Biochemist: The target is a bacterial integron-associated effector binding protein domain-containing protein: MEKEVYILASVRTNNFTDDALQDKIRAVWHTAREKNDGGMLYGIYHDYESDYRGDYTLSVATTSPISDDVIALPQATYTTYITSAPHIFDTWESIWQRESEGSINRAYTIDFERYLEDGRVEIFVAFK

The starting nanobody, numbered sequentially rather than by an antibody scheme, is: EVQLVESGGGLVQAGGSLRLSCVASGITIENLRMAWYRQPPGNERDWVATIFRSLLLYADSVKGRFTVSRDNAKNTLYLQMNSLEPEDTATYYCWDFDNRIWGQGTLVTVSS

Backbone model:
Amino acid sequence: MEKEVYILASVRTNNFTDDALQDKIRAVWHTAREKNDGGMLYGIYHDYESDYRGDYTLSVATTSPISDDVIALPQATYTTYITSAPHIFDTWESIWQRESEGSINRAYTIDFERYLEDGRVEIFVAFK
Amino acid sequence: EVQLVESGGGLVQAGGSLRLSCVASGITIENLRMAWYRQPPGNERDWVATIFRSLLLYADSVKGRFTVSRDNAKNTLYLQMNSLEPEDTATYYCWDFDNRIWGQGTLVTVSS
Repeated sequence: MEKEVYILASVRTNNFTDDALQDKIRAVWHTAREKNDGGMLYGIYHDYESDYRGDYTLSVATTSPISDDVIALPQATYTTYITSAPHIFDTWESIWQRESEGSINRAYTIDFERYLEDGRVEIFVAFK
Repeated sequence: EVQLVESGGGLVQAGGSLRLSCVASGITIENLRMAWYRQPPGNERDWVATIFRSLLLYADSVKGRFTVSRDNAKNTLYLQMNSLEPEDTATYYCWDFDNRIWGQGTLVTVSS
């Protein structure tokens, strides 16, 4: 797993209050995919306003050093979820549900998704 | 075909109450992220409230006065508006985050 990745595009949004959410997500991924030159793609969630209900920044990054905008992935304790592209949102909804029930205690530092060549997506959620 | 249809708007005096309905067809709203927005005359559309399963979120300007809810059997989203103020005057829209669909809106006018 890489210690650093290179940001290609970023967007600020909110999963529950921003009616432009899906347009923003589509646009940031589109921009990143056009810039990427074959590196592995990451979706990086950072600069949380609060918890899952608040504003956050999504940065789409690559393992290829083609950007001057570098982000370090923290050496934190992560819970890892294995999913696929069609099921990413369902996985996040499950995480939010368990969080609301008190079953997990998220750090809200940096969380990220790794998009593997075989179609799997690994979601890394930082906990306290 | 997916449609959202708001109703229940009208003229109400300040301090009064009104309940808006948003009836969905072509989709089942039970587990969707659904929201109410409002557009005051001559202004941009503002977020009011969101419901997602058991999660309820409200804009600061309506907290304690408005309640969003859902009746899954009727496939209907509600907005209960109490202690209405003239600044609540707006066209109210329901929004489906998942399908990216707006209703046509229902006008609420709060007179002083």

Structural biologist: All the structures and outcomes we discuss are computed, not measured.

Biochemist: The first round is p.Phe97Val + p.Asp98Pro, in the binder's CDR3. What happens?

Structural biologist: A large predicted loss. Binder Phe97 originally rests against target Phe16, Thr17 and Asp18, with its backbone hydrogen-bonded to Gln22. Proline next door might distort that backbone, but the variant cannot be placed reliably, so the cause is uncertain.

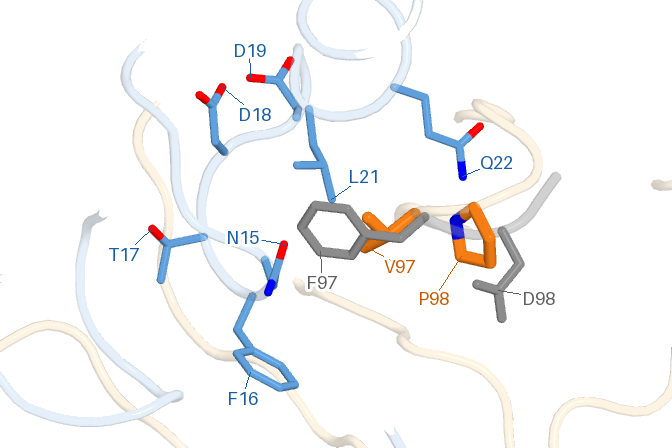
The p.Phe97Val + p.Asp98Pro variant is laid onto the earlier pose near target Phe16 and Gln22, with old side chains gray, new ones orange and target residues blue. Throughout, dashed lines are the polar contacts of just the one model drawn; a bond that most other predictions lack is treated as absent in the text.

Biochemist: What about p.Leu57Tyr, in CDR2?

Structural biologist: It is predicted to strengthen binding and becomes the current lead. Tyrosine keeps leucine's contacts with target Phe16 and Arg53 and also reaches Thr17. The larger ring may cover this loop better, though neighboring contacts shift too.

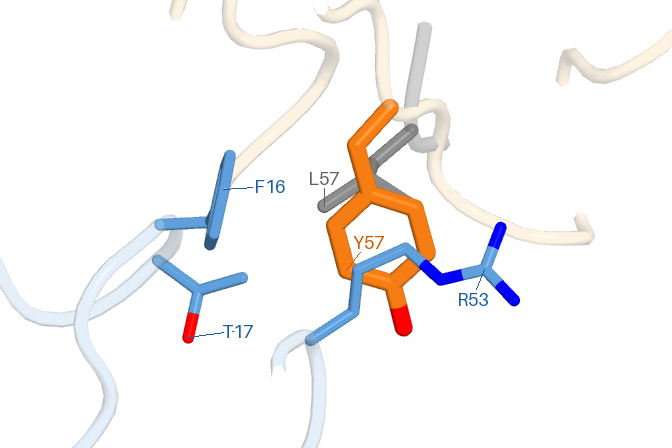
The substitution p.Leu57Tyr is shown with target Phe16, Thr17 and Arg53.

Biochemist: And p.Phe52Trp + p.Tyr57Leu + p.Asp98Lys, across CDR2 and CDR3?

Structural biologist: A predicted gain, and all three carry forward. Binder Trp52 retains target Glu93 and Trp96 and adds Phe16 and Gln97, plausibly through its broader ring. The restored Leu57 gives up target Thr17, while Lys98 only grazes Gln22. Target Glu93 also switches its salt bridge from binder Arg53 to Arg33. No single substitution can take the credit.

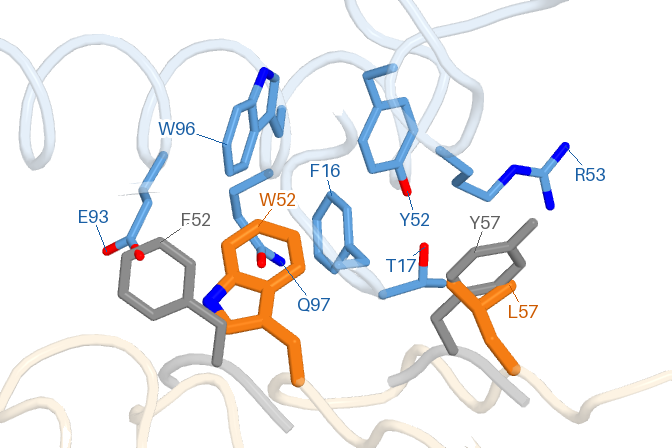
The substitutions p.Phe52Trp + p.Tyr57Leu appear with target Phe16, Arg53, Trp96 and Gln97.

Biochemist: How does p.Asn31Tyr + p.Leu55Asp fare, in CDR1 and CDR2?

Structural biologist: The pair is predicted to be beneficial and joins the current lead. Binder Leu55 lay against target Phe16 and Arg53; aspartate leaves Phe16 but forms a salt bridge with Arg53 and a hydrogen bond to Tyr52. That polar match is the likelier explanation, since binder position 31 makes no lasting contact before or after.

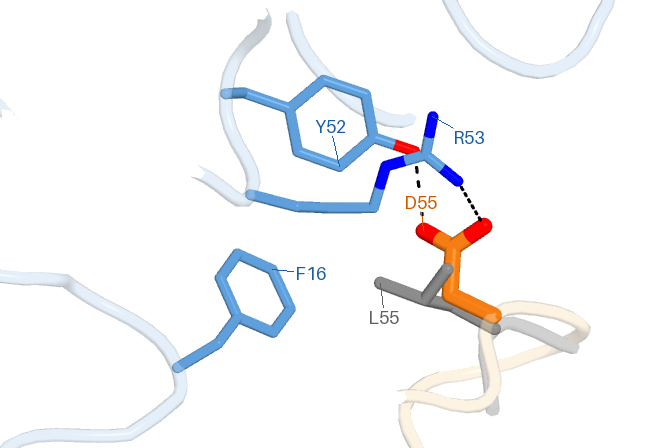
The substitution p.Leu55Asp is drawn with target Phe16, Tyr52 and Arg53.

Biochemist: What does p.Arg33His + p.Asp55Arg do in those same loops?

Structural biologist: It is predicted to destabilize the complex greatly. Binder Arg33 paired with target Glu93, and Asp55 with target Arg53. No dependable arrangement emerges, but mostly neutral histidine and a reversed charge would plausibly break both salt bridges.

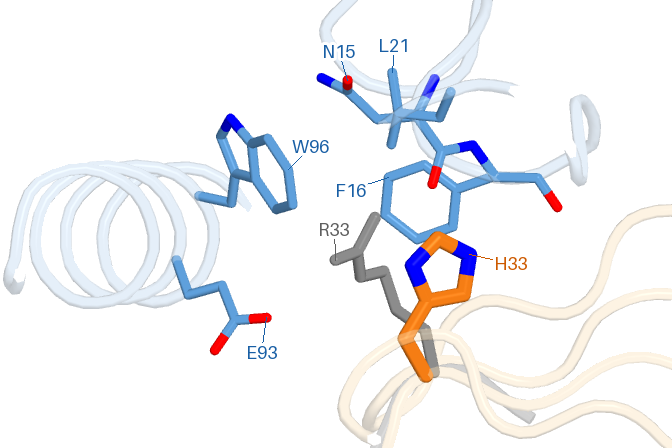
The substitution p.Arg33His is overlaid on the earlier pose near target Asn15, Phe16 and Glu93.

Biochemist: And p.Trp52Leu + p.Arg100Lys, in CDR2 and CDR3?

Structural biologist: That variant is expected to be a weaker binder. Leu52 keeps target Phe16 and Trp96 and picks up Glu93, but loses Tyr52 and Gln97. Binder Lys100 preserves the salt bridge to target Asp23, so suspicion falls on the smaller side chain at 52.

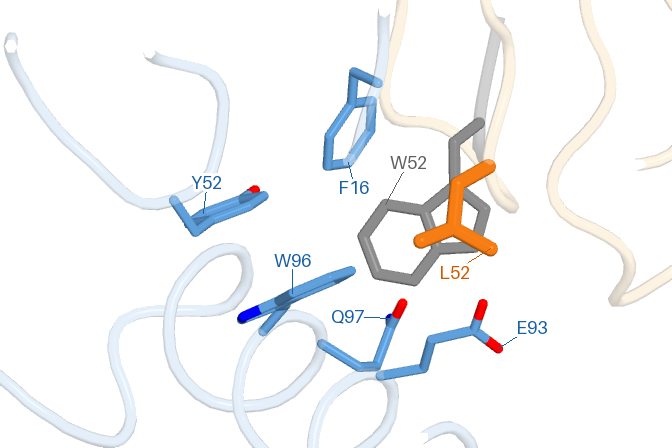
The substitution p.Trp52Leu appears among target Phe16, Tyr52, Trp96 and Gln97.

Biochemist: What comes of p.Arg33Trp + p.Arg53Asn + p.Asp55Gln?

Structural biologist: A large predicted loss. Binder Trp33 still hydrogen-bonds to the target's Asn15 backbone, and Gln55 to its Tyr52 and now Ser100, but neither can form a salt bridge. The shorter binder Asn53 also loses the hydrogen bond to target Gln97. The new neutral contacts apparently cannot compensate.

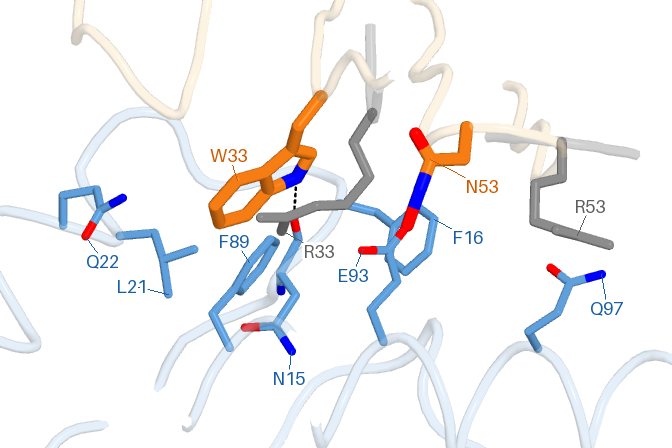
The substitutions p.Arg33Trp + p.Arg53Asn are shown with target Asn15, Phe89, Glu93 and Gln97.

Biochemist: What about p.Arg33Asn alone?

Structural biologist: It is predicted to weaken binding. Asparagine keeps the hydrogen bond to the target's Asn15 backbone and the contact with Phe16, but loses the Glu93 salt bridge. This isolated change suggests that arginine's charge and reach matter.

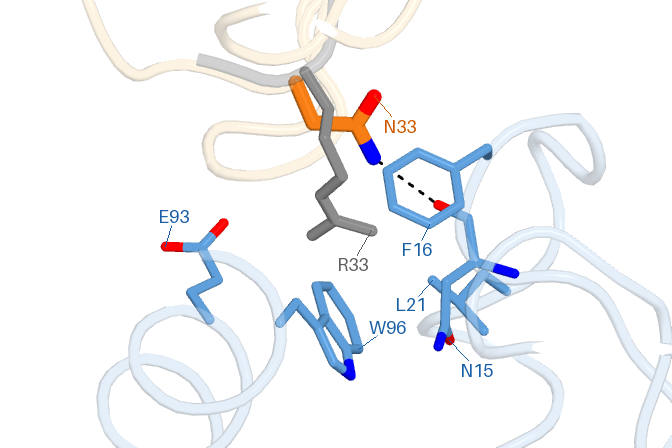
The substitution p.Arg33Asn is drawn beside target Asn15, Phe16 and Glu93.

Biochemist: How about p.Asp55Gly + p.Leu57Ala?

Structural biologist: It is predicted to be strongly deleterious. Neither shortened residue keeps steady contact, so their hold on target Phe16, Tyr52 and Arg53 disappears. Binder Trp52 also leaves target Trp96 and Gln97, suggesting that these neighbors help seat CDR2.

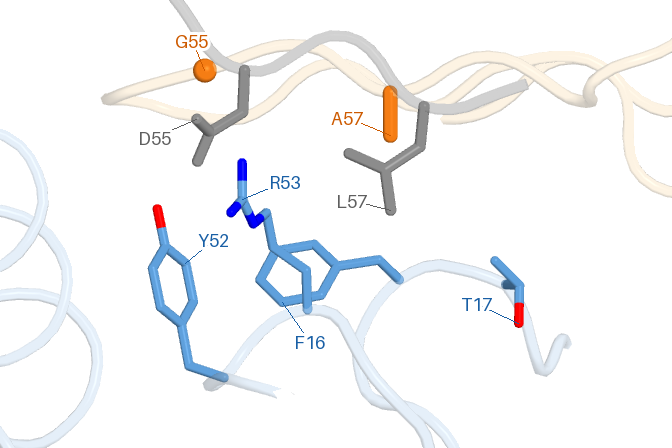
The substitutions p.Asp55Gly + p.Leu57Ala appear with target Phe16, Tyr52 and Arg53.

Biochemist: The next round is p.Arg33Ser + p.Arg53Met + p.Arg100Asn. What is predicted?

Structural biologist: A large loss. The three binder arginines engaged target Glu93, Gln97 and Asp23, respectively. Removing their charges probably costs two salt bridges, though the variant's placement is too uncertain to describe new contacts.

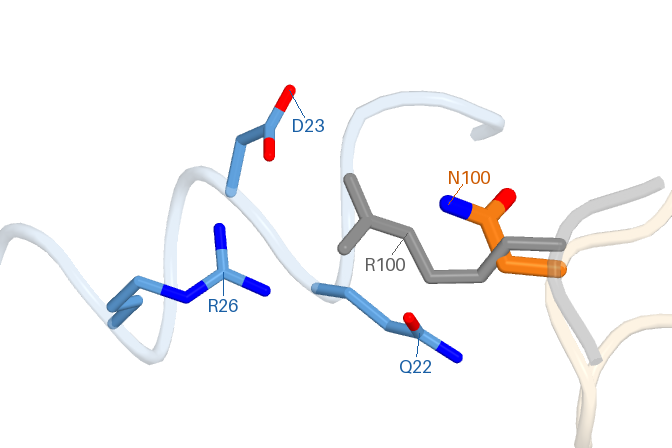
The substitution p.Arg100Asn is shown with target Gln22, Asp23 and Arg26.

Biochemist: And p.Thr50Ser + p.Phe97Ser + p.Arg100Lys, in CDR2 and CDR3?

Structural biologist: It is predicted to be about neutral, so the current lead stays. Binder Ser50 retains the hydrogen bond to the target's Phe16 backbone, and Lys100 the bridge to Asp23. Ser97 loses the ring's packing but keeps its backbone bond to target Gln22, and binder Lys98 adds another. The ring seems dispensable in this combination.

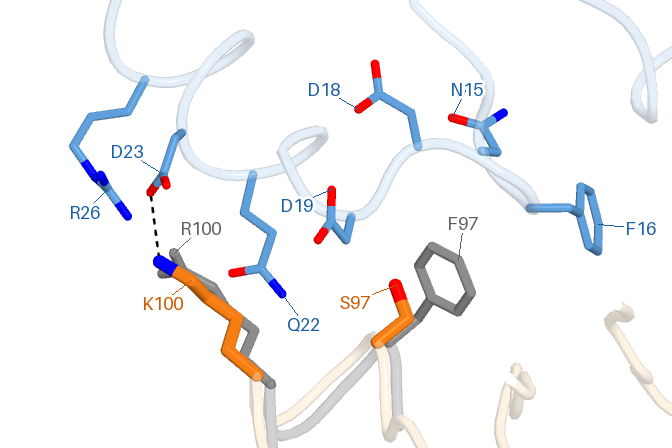
The substitutions p.Phe97Ser + p.Arg100Lys are drawn with target Phe16, Gln22 and Asp23.

Biochemist: What happens with p.Thr50Ile + p.Trp52Val?

Structural biologist: This is expected to be a much weaker binder. Isoleucine lacks threonine's hydroxyl for bonding to the target's Phe16 backbone, and valine can hardly span tryptophan's patch around target Trp96. That is chemical inference, as no trustworthy pose emerges.

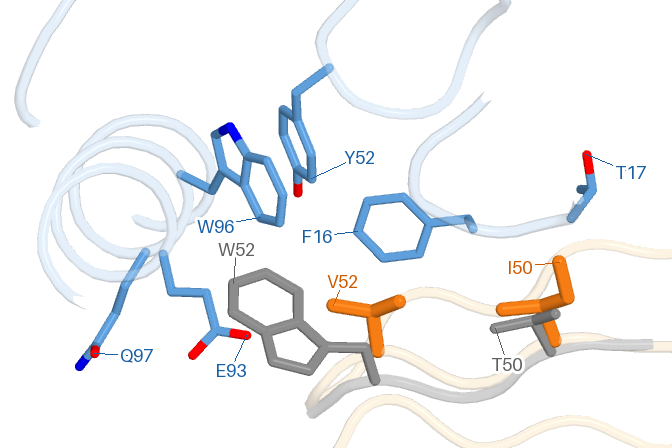
The p.Thr50Ile + p.Trp52Val variant is superimposed on the earlier pose near target Phe16, Tyr52 and Trp96.

Biochemist: And with p.Leu57Ile + p.Phe97Arg + p.Arg100Ser?

Structural biologist: They are predicted to weaken binding sharply. Binder Ile57 keeps target Phe16 but loses Arg53, and binder Arg97 abandons the target's Phe16 loop and Gln22 for Leu21. Ser100 hydrogen-bonds to target Gln22 but forfeits the Asp23 salt bridge. Any of these could contribute.

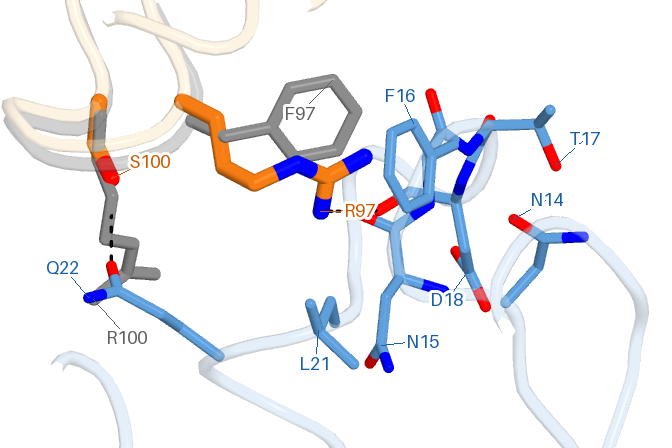
The substitutions p.Phe97Arg + p.Arg100Ser appear beside target Phe16, Leu21 and Gln22.

Biochemist: Where does p.Arg33Leu + p.Phe97Asn + p.Lys98Tyr land?

Structural biologist: At a large predicted loss. Binder Leu33 still touches target Phe16 but, being nonpolar, loses both Asn15 and Glu93. Asn97 keeps only its backbone bond to target Gln22, which Tyr98 merely brushes. The earlier single substitution makes position 33 a likely contributor.

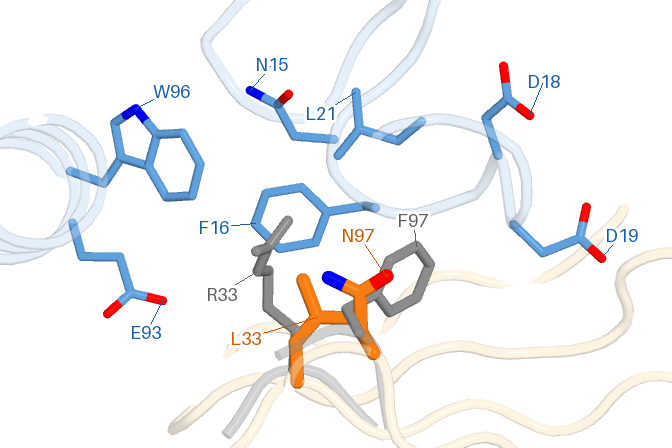
The substitutions p.Arg33Leu + p.Phe97Asn are shown with target Asn15, Phe16 and Glu93.

Biochemist: What about p.Asp55Gln + p.Trp95His + p.Phe97Tyr?

Structural biologist: That set is predicted to be highly deleterious. Binder Gln55 keeps a hydrogen bond to target Tyr52 but loses Arg53. In CDR3, His95 replaces packing against target Asp19 with a hydrogen bond, while Tyr97 shifts onto Asp19 and bonds to the Phe16 backbone instead of Gln22. Binder Arg33 loses target Glu93 too, so the new hydrogen bonds come at the price of two salt bridges.

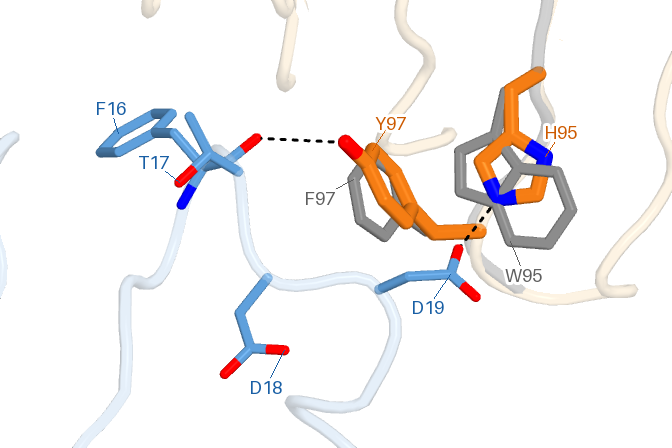
The substitutions p.Trp95His + p.Phe97Tyr appear near target Phe16 and Asp19, with the old binder laid onto the new pose.

Biochemist: And p.Thr50Val + p.Asp55Ser + p.Phe97Tyr?

Structural biologist: It is predicted to destabilize the complex severely. Valine removes the hydroxyl facing the target's Phe16 backbone, serine removes the charge facing its Arg53, and tyrosine adds a hydroxyl near its Phe16 loop. Without a credible pose, these remain possible causes.

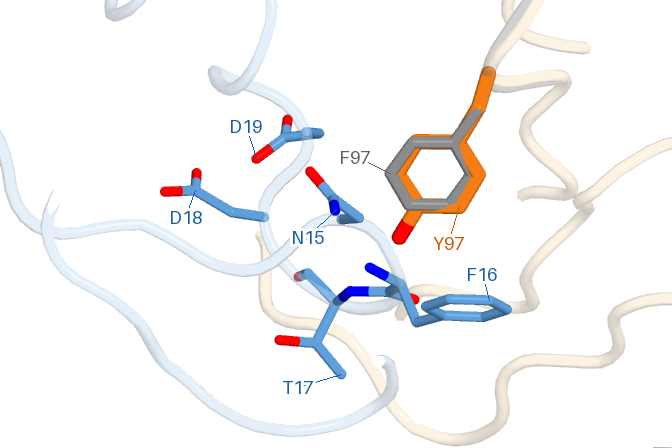
The substitution p.Phe97Tyr is overlaid on the earlier pose near target Phe16, Thr17 and Asp18.

Biochemist: How does p.Trp52Phe + p.Asp55Leu fare?

Structural biologist: Restoring these starting residues gives a predicted loss. Binder Phe52 gains target Glu93 but loses Tyr52 and Gln97. Leu55 lies against target Phe16, Tyr52 and Arg53 without aspartate's polar bonds. This supports the tryptophan and aspartate as a pair, without separating their contributions.

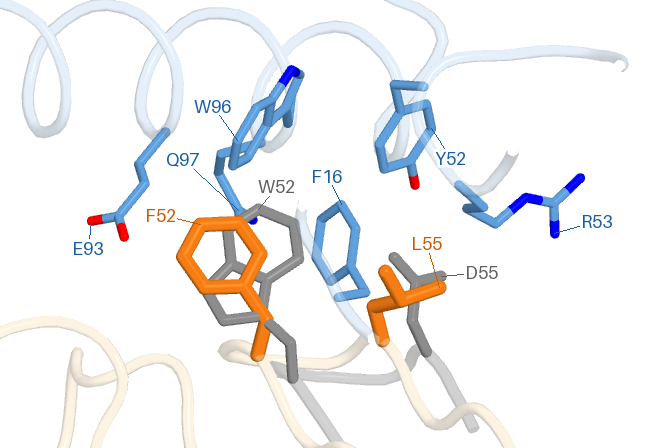
The substitutions p.Trp52Phe + p.Asp55Leu are drawn with target Phe16, Tyr52, Arg53 and Gln97.

Biochemist: Which design comes out best overall?

Structural biologist: The one carrying p.Asn31Tyr + p.Phe52Trp + p.Leu55Asp + p.Asp98Lys, expected to be a much stronger binder than the start: EVQLVESGGGLVQAGGSLRLSCVASGITIEYLRMAWYRQPPGNERDWVATIWRSDLLYADSVKGRFTVSRDNAKNTLYLQMNSLEPEDTATYYCWDFKNRIWGQGTLVTVSS

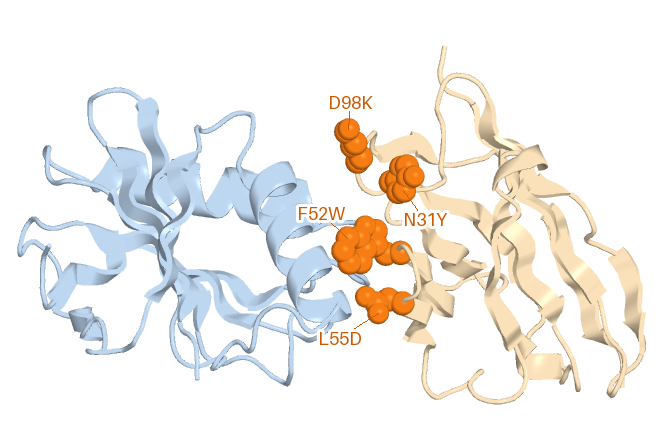
The whole final complex shows the target in pale blue, the binder in pale orange and side chains that differ from the start as orange spheres.

Biochemist: So what does this target want from a binder?

Structural biologist: The predictions favor packing around target Phe16, flanked by complementary charges: binder Arg33 facing target Glu93, Asp55 facing target Arg53, and a positive residue at 100 facing target Asp23. In CDR2 they favor a small hydroxyl-bearing residue at 50, broad tryptophan at 52, arginine at 53 and a substantial side chain, leucine or tyrosine, at 57. Binder Trp95 and the untested framework residues Tyr37, Trp47 and Trp102 cover target Thr17 and Asp19, while position 97 offers its backbone to target Gln22.

They disfavor removing those charges, shrinking positions 52 or 57, or making 50 nonpolar. Most of that evidence comes from combined substitutions; only Arg33 and the preference for tyrosine over leucine at 57, in the starting design, are examined alone.